Mutating a nanobody against a Sam37/metaxin domain protein

The target is the mitochondrial outer membrane transport complex Sam37/metaxin N-terminal domain-containing protein from Sauria: MAAPMELYCWAGGWGLPTVDPDCLTVLTYARFTGAPLKVHKITNPWRSPSGSLPALKTSDGVISDTQEIITHFRKQQFNADYDLSALQGADTLAFLSLVHRKLLPMLIHTFWVDAKNYVEHTRKWYAEAIPFPLNFFLPSRMQKRQLERLQTVCGENWQDDEEQLEKQLYRDGCECLTLLSQRLRLQSFSRPI

The starting nanobody, numbered sequentially along its chain: QVQLQESGGGLVQAGGSLRLSCAASGNISSDYYMGWYRQAPGKEREFVAGIISNGNIHYADSVKGRFTISRDNAKNTVYLQMNSLKPEDTAVYYCAVLMLGDDNIYGFYDYWGQGTQVTVSS

Predicted starting complex, target first:
């Protein structure tokens, strides 16, 4: 039996198992698929095997890109459960695309771009959790990276007007949550008598 | 690539003073931190004082009011003025530089000096 993979992620807070949406995505995906996993929740990125979070340590190396980590889990599930993995894989890929395109942009704006939320919640948490001197540099660098990421995901739909951008992001996020809710209700009603 | 040269350690009686220097050579990025750490025998290395590229200064509680960190930007040199020294200040003092790369928010380069012994006799 191979040693379990090891996931390094940001520690929890605010009632969540991890405060970072990328870490939460990877952790949730792994638990949904049943992948055997040792989880390290940390607040010092220097303790990550790649120096970044999330990071997945495997027997063959370390994977730090969130999509690549998910792809790695998907390959393991597909090889171990041929027929079920193919069906689960297609459904999971559709789910990830929906979350990435519709929900993640709203989350980035809420945590990192909304000035009140960033200062009072997101920056505060990271500044208190990260050891000195990294806590002085990393929150602002993370914010800059998240804004760049938001601009990239929005692409041609980017709105320079902050109010219009916020409306668009929340509308798309609410649509995503509605579709997810409908998916869960269909699963609940699909049991035969 | 950065090299650090510490100096100014030695033997001093309690209540005395020492001034440590750390000269950094090589390319230092615009975002950096320089700091002093110390390690007593059988203990973990601990933070003493540090200065960030924007001028912000931070001290460990155990040294506040007694130690002063300062910087000479022209020489890329950081100083630690240690006053009112106590026997518990006895340790090897290390200079460290932390630089953050521009292309990776998590990319770190940390550099450490060889250490300089500070011994405070009662």
């Amino acid at each position: 039996m191979a040693a379990p993979m090891e996931l390094y992620c940001w520690a929890g807070g605010w009632g969540l198992p991890t405060v970072d949406p990328d870490c939460l995505t990877v952790l949730t995906y792994a638990r949904f698929t049943g992948a055997p996993l040792k989880v390290h929740k940390i607040t010092n990125p220097w303790r990550s095997p790649s120096g970044s979070l999330p990071a997945l340590k495997t027997s063959d190396g370390v994977i730090s890109d969130t999509q690549e980590i998910i792809t790695h889990f998907r390959k393991q599930q597909f090889n171990a459960d041929y027929d079920l993995s193919a069906l689960q894989g297609a459904d999971t890929l559709a789910f990830l695309s929906l979350v990435h395109r519709k929900l993640l942009p709203m989350l980035i704006h809420t945590f990192w771009v909304d000035a009140k939320n960033y200062v009072e919640h997101t920056r505060k948490w990271y500044a208190e959790a990260i050891p000195f001197p990294l806590n002085f540099f990393l929150p602002s660098r993370m914010q800059k990276r998240q804004l760049e990421r938001l601009q990239t995901v929005c692409g041609e739909n980017w709105q320079d007007d902050e109010e219009q951008l916020e409306k668009q992001l929340y509308r798309d996020g609410c649509e995503c949550l509605t579709l997810l809710s409908q998916r869960l209700r269909l699963q609940s009603f699909s049991r035969p008598i | 690539q950065v090299q650090l040269q510490e100096s100014g350690g030695g033997l001093v009686q309690a209540g005395g003073s020492l001034r440590l220097s750390c000269a950094a050579s090589g390319n230092i990025s615009s975002d950096y931190y320089m700091g002093w750490y110390r390690q007593a025998p059988g203990k973990e290395r601990e933070f003493v004082a540090g200065i960030i590229s924007n001028g912000n200064i931070h001290y460990a509680d155990s040294v506040k009011g007694r130690f002063t960190i300062s910087r000479d930007n022209a020489k890329n040199t950081v100083y630690l003025q240690m006053n009112s020294l106590k026997p518990e200040d006895t340790a090897v003092y290390y200079c460290a530089v932390l630089m953050l790369g521009d292309d990776n928010i998590y990319g770190f380069y940390d550099y450490w000096g060889q250490g300089t012994q500070v011994t405070v006799s009662s």

All structures and binding changes here are computed predictions, not laboratory measurements.

1. What does G101->D do in CDR3 of the starting nanobody, our first reference? G101 makes a backbone hydrogen bond with target R141. The mutation brings a predicted gain and is carried forward. D101 keeps that bond, and binder Y106 gains a backbone hydrogen bond with target W46. No salt bridge appears at D101, so the benefit may come from restraining a flexible loop.

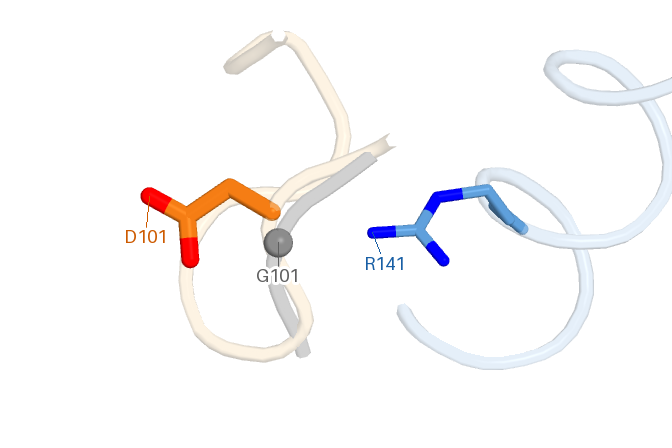
G101->D beside target R141, with the old side chain gray, the new one orange and target residues blue. In every panel, a dashed line is a polar contact in that particular model; some don't hold up in repeat predictions, and the text doesn't count them.

2. How do Y33->N and I105->M fare together? Y33 in CDR1 lies against target F132, P133 and F137, while I105 in CDR3 touches target R141, M142 and R145 and shares a backbone hydrogen bond with R141. The pair is far less likely to bind, by the model, and is dropped. No reliable complex emerges. Polar asparagine may suit that hydrophobic patch poorly, but the two effects cannot be separated.

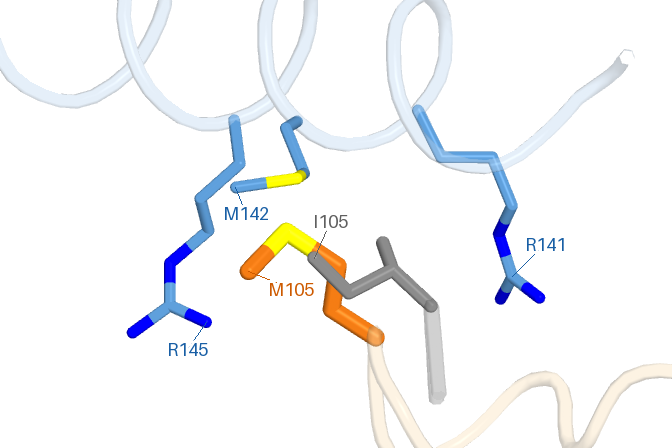
I105->M with target R141, M142 and R145.

3. What about Y32->I in CDR1? Y32 only grazes target F137. The modelled interaction gets weaker, so tyrosine stays. Isoleucine also just brushes F137, but neighboring binder D31 loses its contact with that ring. Y32 may help to position the loop.

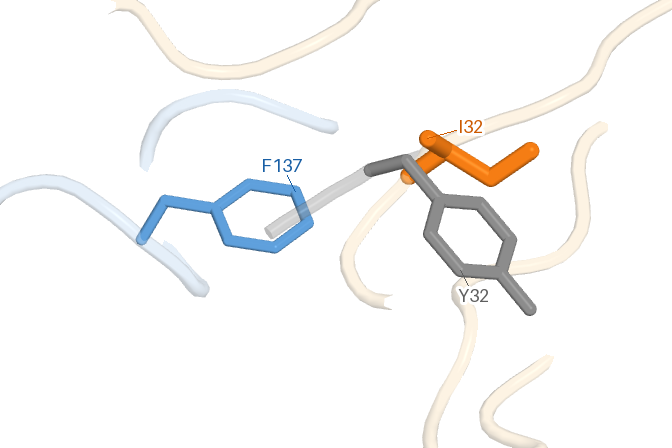
Y32->I near target F137.

4. How does CDR3 respond to N104->W? N104 has a backbone hydrogen bond with target R141. The mutation is computed to be unfavorable and is set aside. Tryptophan preserves the bond and reaches target loop residues G51 and S52, so the contacts alone do not explain the loss.

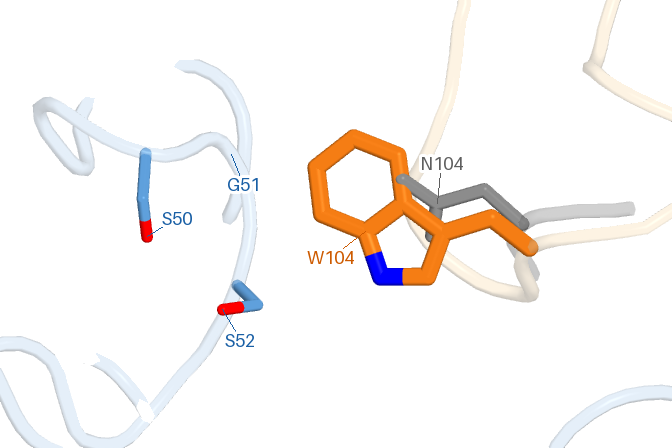
N104->W with target S50, G51 and S52.

5. What follows from L98->Y in CDR3? L98 rests against target W46. The result is a large predicted loss, and the reference stands. The model cannot place the variant with confidence, perhaps because a longer, rigid side chain with a hydroxyl does not fit where leucine does.

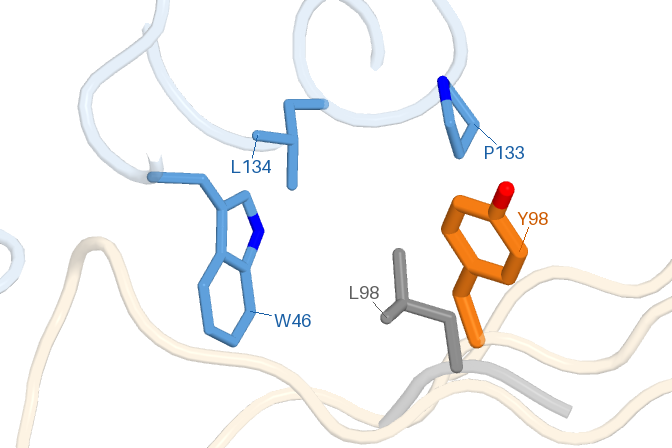
L98->Y with target W46, P133 and L134.

6. What happens when Y33->G is combined with Y106->F? Y33 covers target F132, P133 and F137. Y106 in CDR3 touches target W10, P45, G51, S52 and L138, besides its backbone hydrogen bond with W46. The pair is predicted to impair binding severely and is discarded. There is no dependable pose to inspect, and this step alone cannot say whether losing a whole side chain or a hydroxyl matters more.

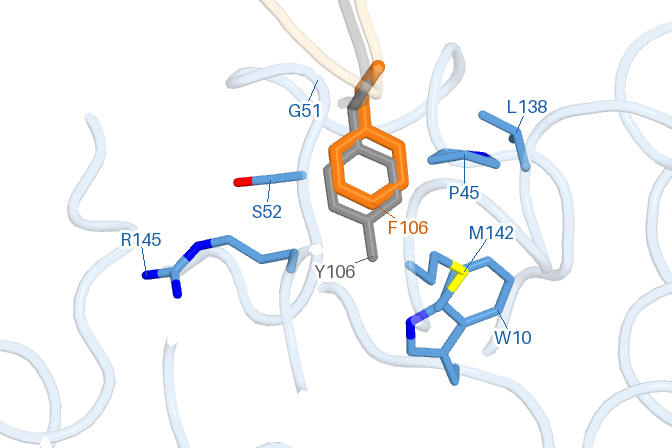
Y106->F, from the double mutant, with target W10, P45, G51, S52, L138, M142 and R145.

7. And Y106->F alone? The tyrosine starts with the same contacts, from target W10 to L138. Predicted binding is essentially unchanged, and the reference keeps Y106. Phenylalanine retains the packing and adds target M142, though the W46 hydrogen bond disappears. The hydroxyl seems dispensable, which points to Y33->G as the main problem in step 6.

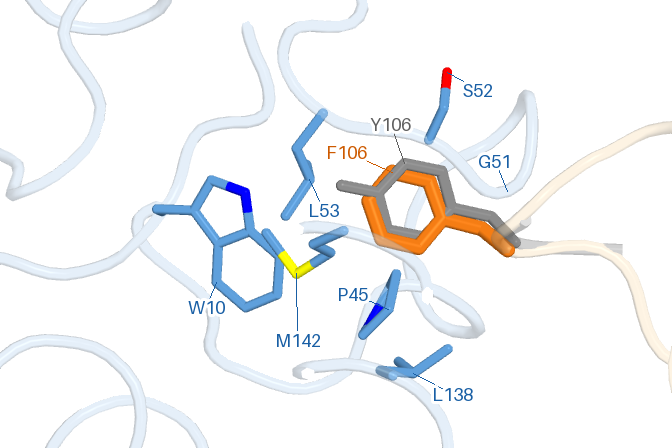
Y106->F with target W10, P45, G51, S52, L53, L138 and M142.

8. What does I52->F do in CDR2? I52 sits against three target phenylalanines, F132, F136 and F137. The modelled interaction gets much stronger, and this becomes the reference. F52 keeps all three and adds target P133, probably because a broad ring fills this aromatic patch better. Binder N54 now meets target F136, and binder L98 shifts from target W46 to L134 and F137. Binder D31 loses target F137, and binder Y106 its hydrogen bond with W46.

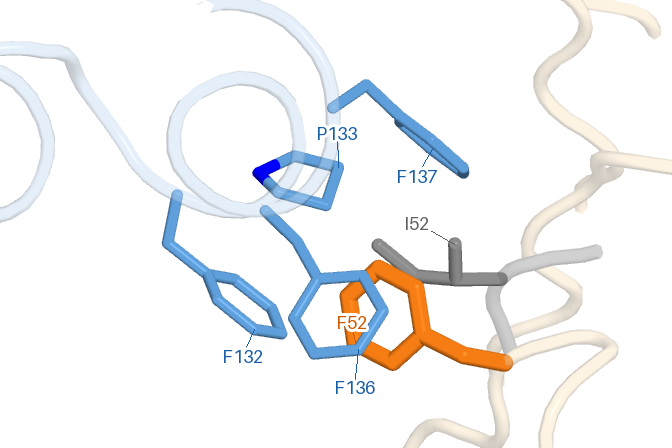
I52->F with target F132, P133, F136 and F137.

9. With F52 in place, how does Y33->S fare? Y33 still contacts target F132, P133 and F137. The mutation is computed to be highly unfavorable and is not kept. No confident complex forms, as with asparagine and glycine earlier. This single mutation suggests that a small polar residue leaves the hydrophobic patch inadequately covered.

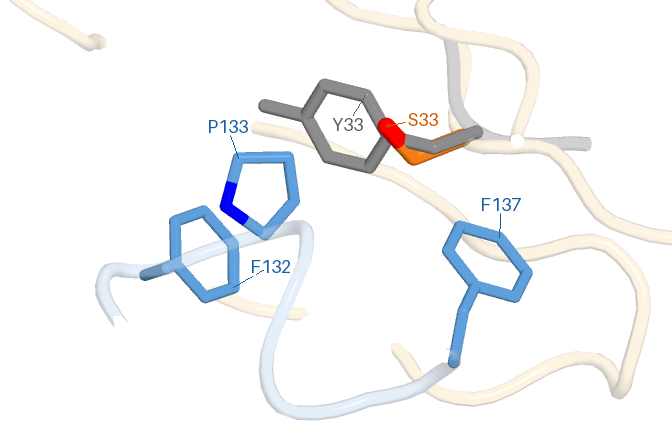
Y33->S, laid onto the reference's pose, with target F132, P133 and F137.

10. What comes of H58->L with F108->Y? H58 in CDR2 touches target F132, and F108 in CDR3 lies against target W46 and L134. The pair is predicted to improve binding, and both mutations enter the reference. L58 contacts F136 as well as F132, extending the nonpolar cover. Y108 keeps both neighbors and adds hydrogen bonds to target N44 and R47, plus a backbone hydrogen bond with W46. Either mutation, or both, could supply the gain.

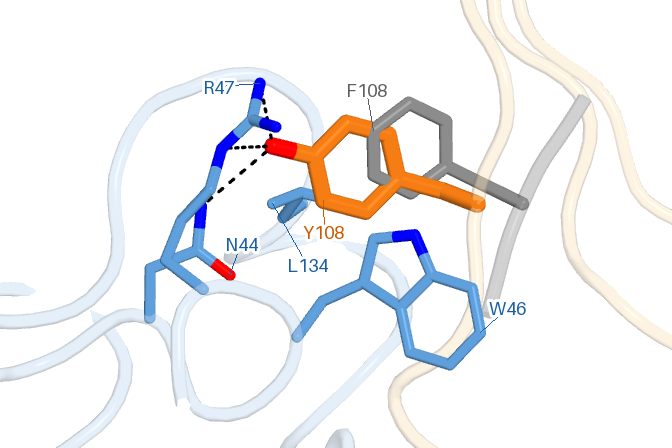
F108->Y with target N44, W46, R47 and L134.

11. How does Y33->L compare? The tyrosine again spans target F132, P133 and F137. The variant is about as likely to bind, by the model, so Y33 remains. Leucine holds P133 and F137 but loses F132, and binder F52 loses F132 and P133. Meanwhile, target R141 gains a salt bridge with binder D31 and a backbone hydrogen bond with binder N104. Hydrophobic bulk, aromatic or not, appears to be what position 33 needs.

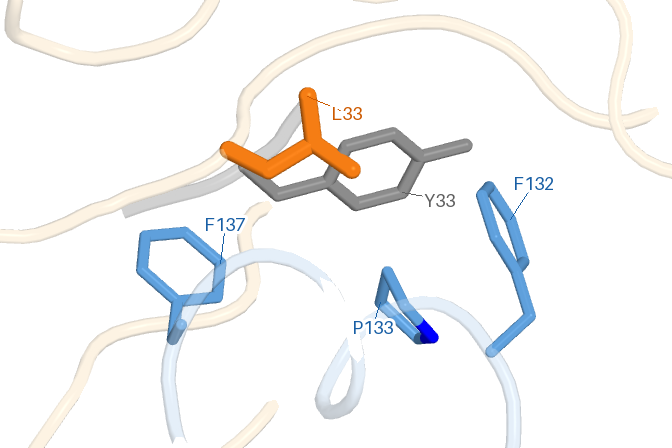
Y33->L with target F132, P133 and F137.

12. What is the effect of I105->P? I105 touches target M142 and R145 and has a backbone hydrogen bond with R141. A large predicted loss follows, and isoleucine is retained. Of those partners proline keeps only R145, although binder Y106 picks up target G51. Proline constrains the backbone and has no amide hydrogen, which may distort this stretch of CDR3 against the target helix.

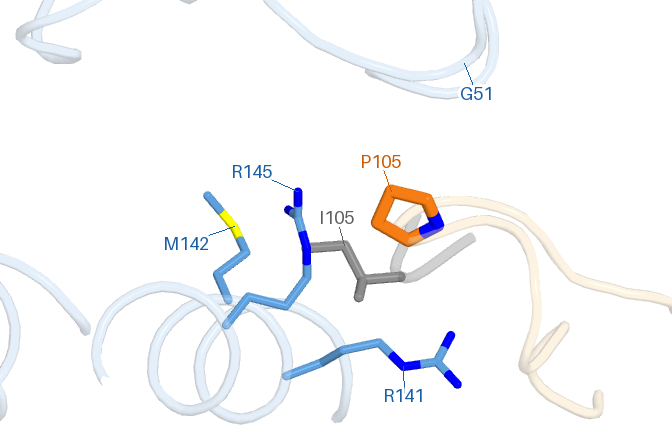
I105->P with target G51, R141, M142 and R145.

13. What does Y108->L change? Y108 hydrogen-bonds to target N44 and R47, has a backbone hydrogen bond with W46, and nestles against W46 and L134. The modelled interaction becomes much weaker, leaving the reference as it is. Leucine still touches W46 and L134 but makes none of the hydrogen bonds. New contacts from binder D31 and N104 to target R141, and from binder Y106 to target G51, do not compensate. Since the earlier F108 also lacked those bonds, losing the ring may matter too.

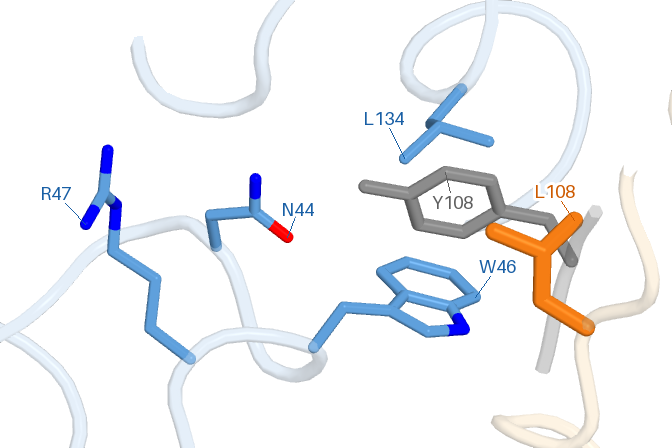
Y108->L with target N44, W46, R47 and L134.

14. And Y108->E? The tyrosine being replaced links target N44, W46, R47 and L134. This variant is far less likely to bind, by the model, and is dropped. It has no reliable pose. Glutamate could in principle pair with R47, but it probably makes a poor substitute for a ring beside nonpolar W46 and L134.

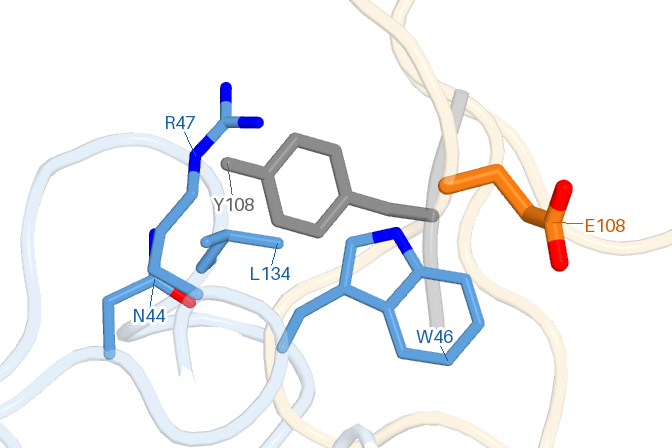
Y108->E, laid onto the reference's pose, with target N44, W46, R47 and L134.

15. How does Y106->T fare? In the current reference, Y106 contacts target W10, P45, S52 and M142. The mutation is predicted to impair binding greatly and is not adopted. Threonine keeps P45, touches target L138 and hydrogen-bonds to the backbone of target G51, but loses W10, S52 and M142. Given that phenylalanine is tolerated in step 7, the reach of the ring likely counts for more than a hydroxyl.

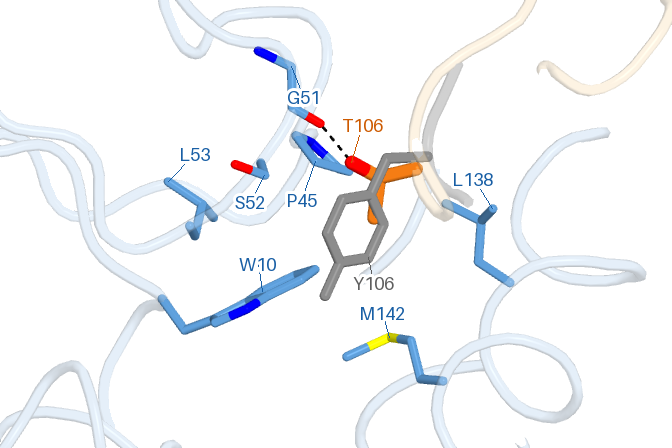
Y106->T with target W10, P45, G51, S52, L53, L138 and M142.

The best design is the reference from step 10, carrying I52->F, H58->L, G101->D and F108->Y. It has a confidently modelled interface and a large predicted gain over the start.

Its sequence is: QVQLQESGGGLVQAGGSLRLSCAASGNISSDYYMGWYRQAPGKEREFVAGIFSNGNILYADSVKGRFTISRDNAKNTVYLQMNSLKPEDTAVYYCAVLMLDDDNIYGYYDYWGQGTQVTVSS

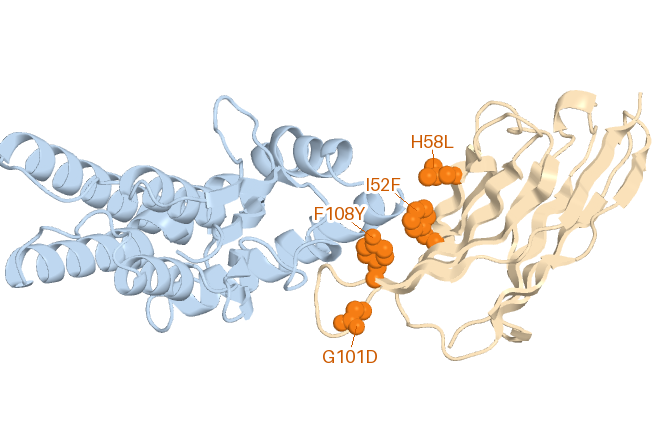
The final complex, with the target pale blue, the nanobody pale orange and the side chains that differ from the start as orange spheres.

The predictions favor a binder that covers the target's F132, P133, F136 and F137 with sizeable hydrophobic side chains. That means phenylalanine at binder position 52, the clearest single gain, and tyrosine or leucine at 33, with framework F47 and L58 alongside. In CDR3 they favor an aromatic ring at 106, facing target W10 and P45, and tyrosine at 108, which combines packing against target W46 and L134 with hydrogen bonds to N44 and R47. The benefit of Y108 is not separated from that of L58. Binder D101 and I105 hold target R141 through backbone hydrogen bonds, with L100 lying against it.

The predictions disfavor small or polar residues at binder position 33, isoleucine at 32, tyrosine at 98, tryptophan at 104, proline at 105, and the tested replacements that remove the ring at 106 or 108.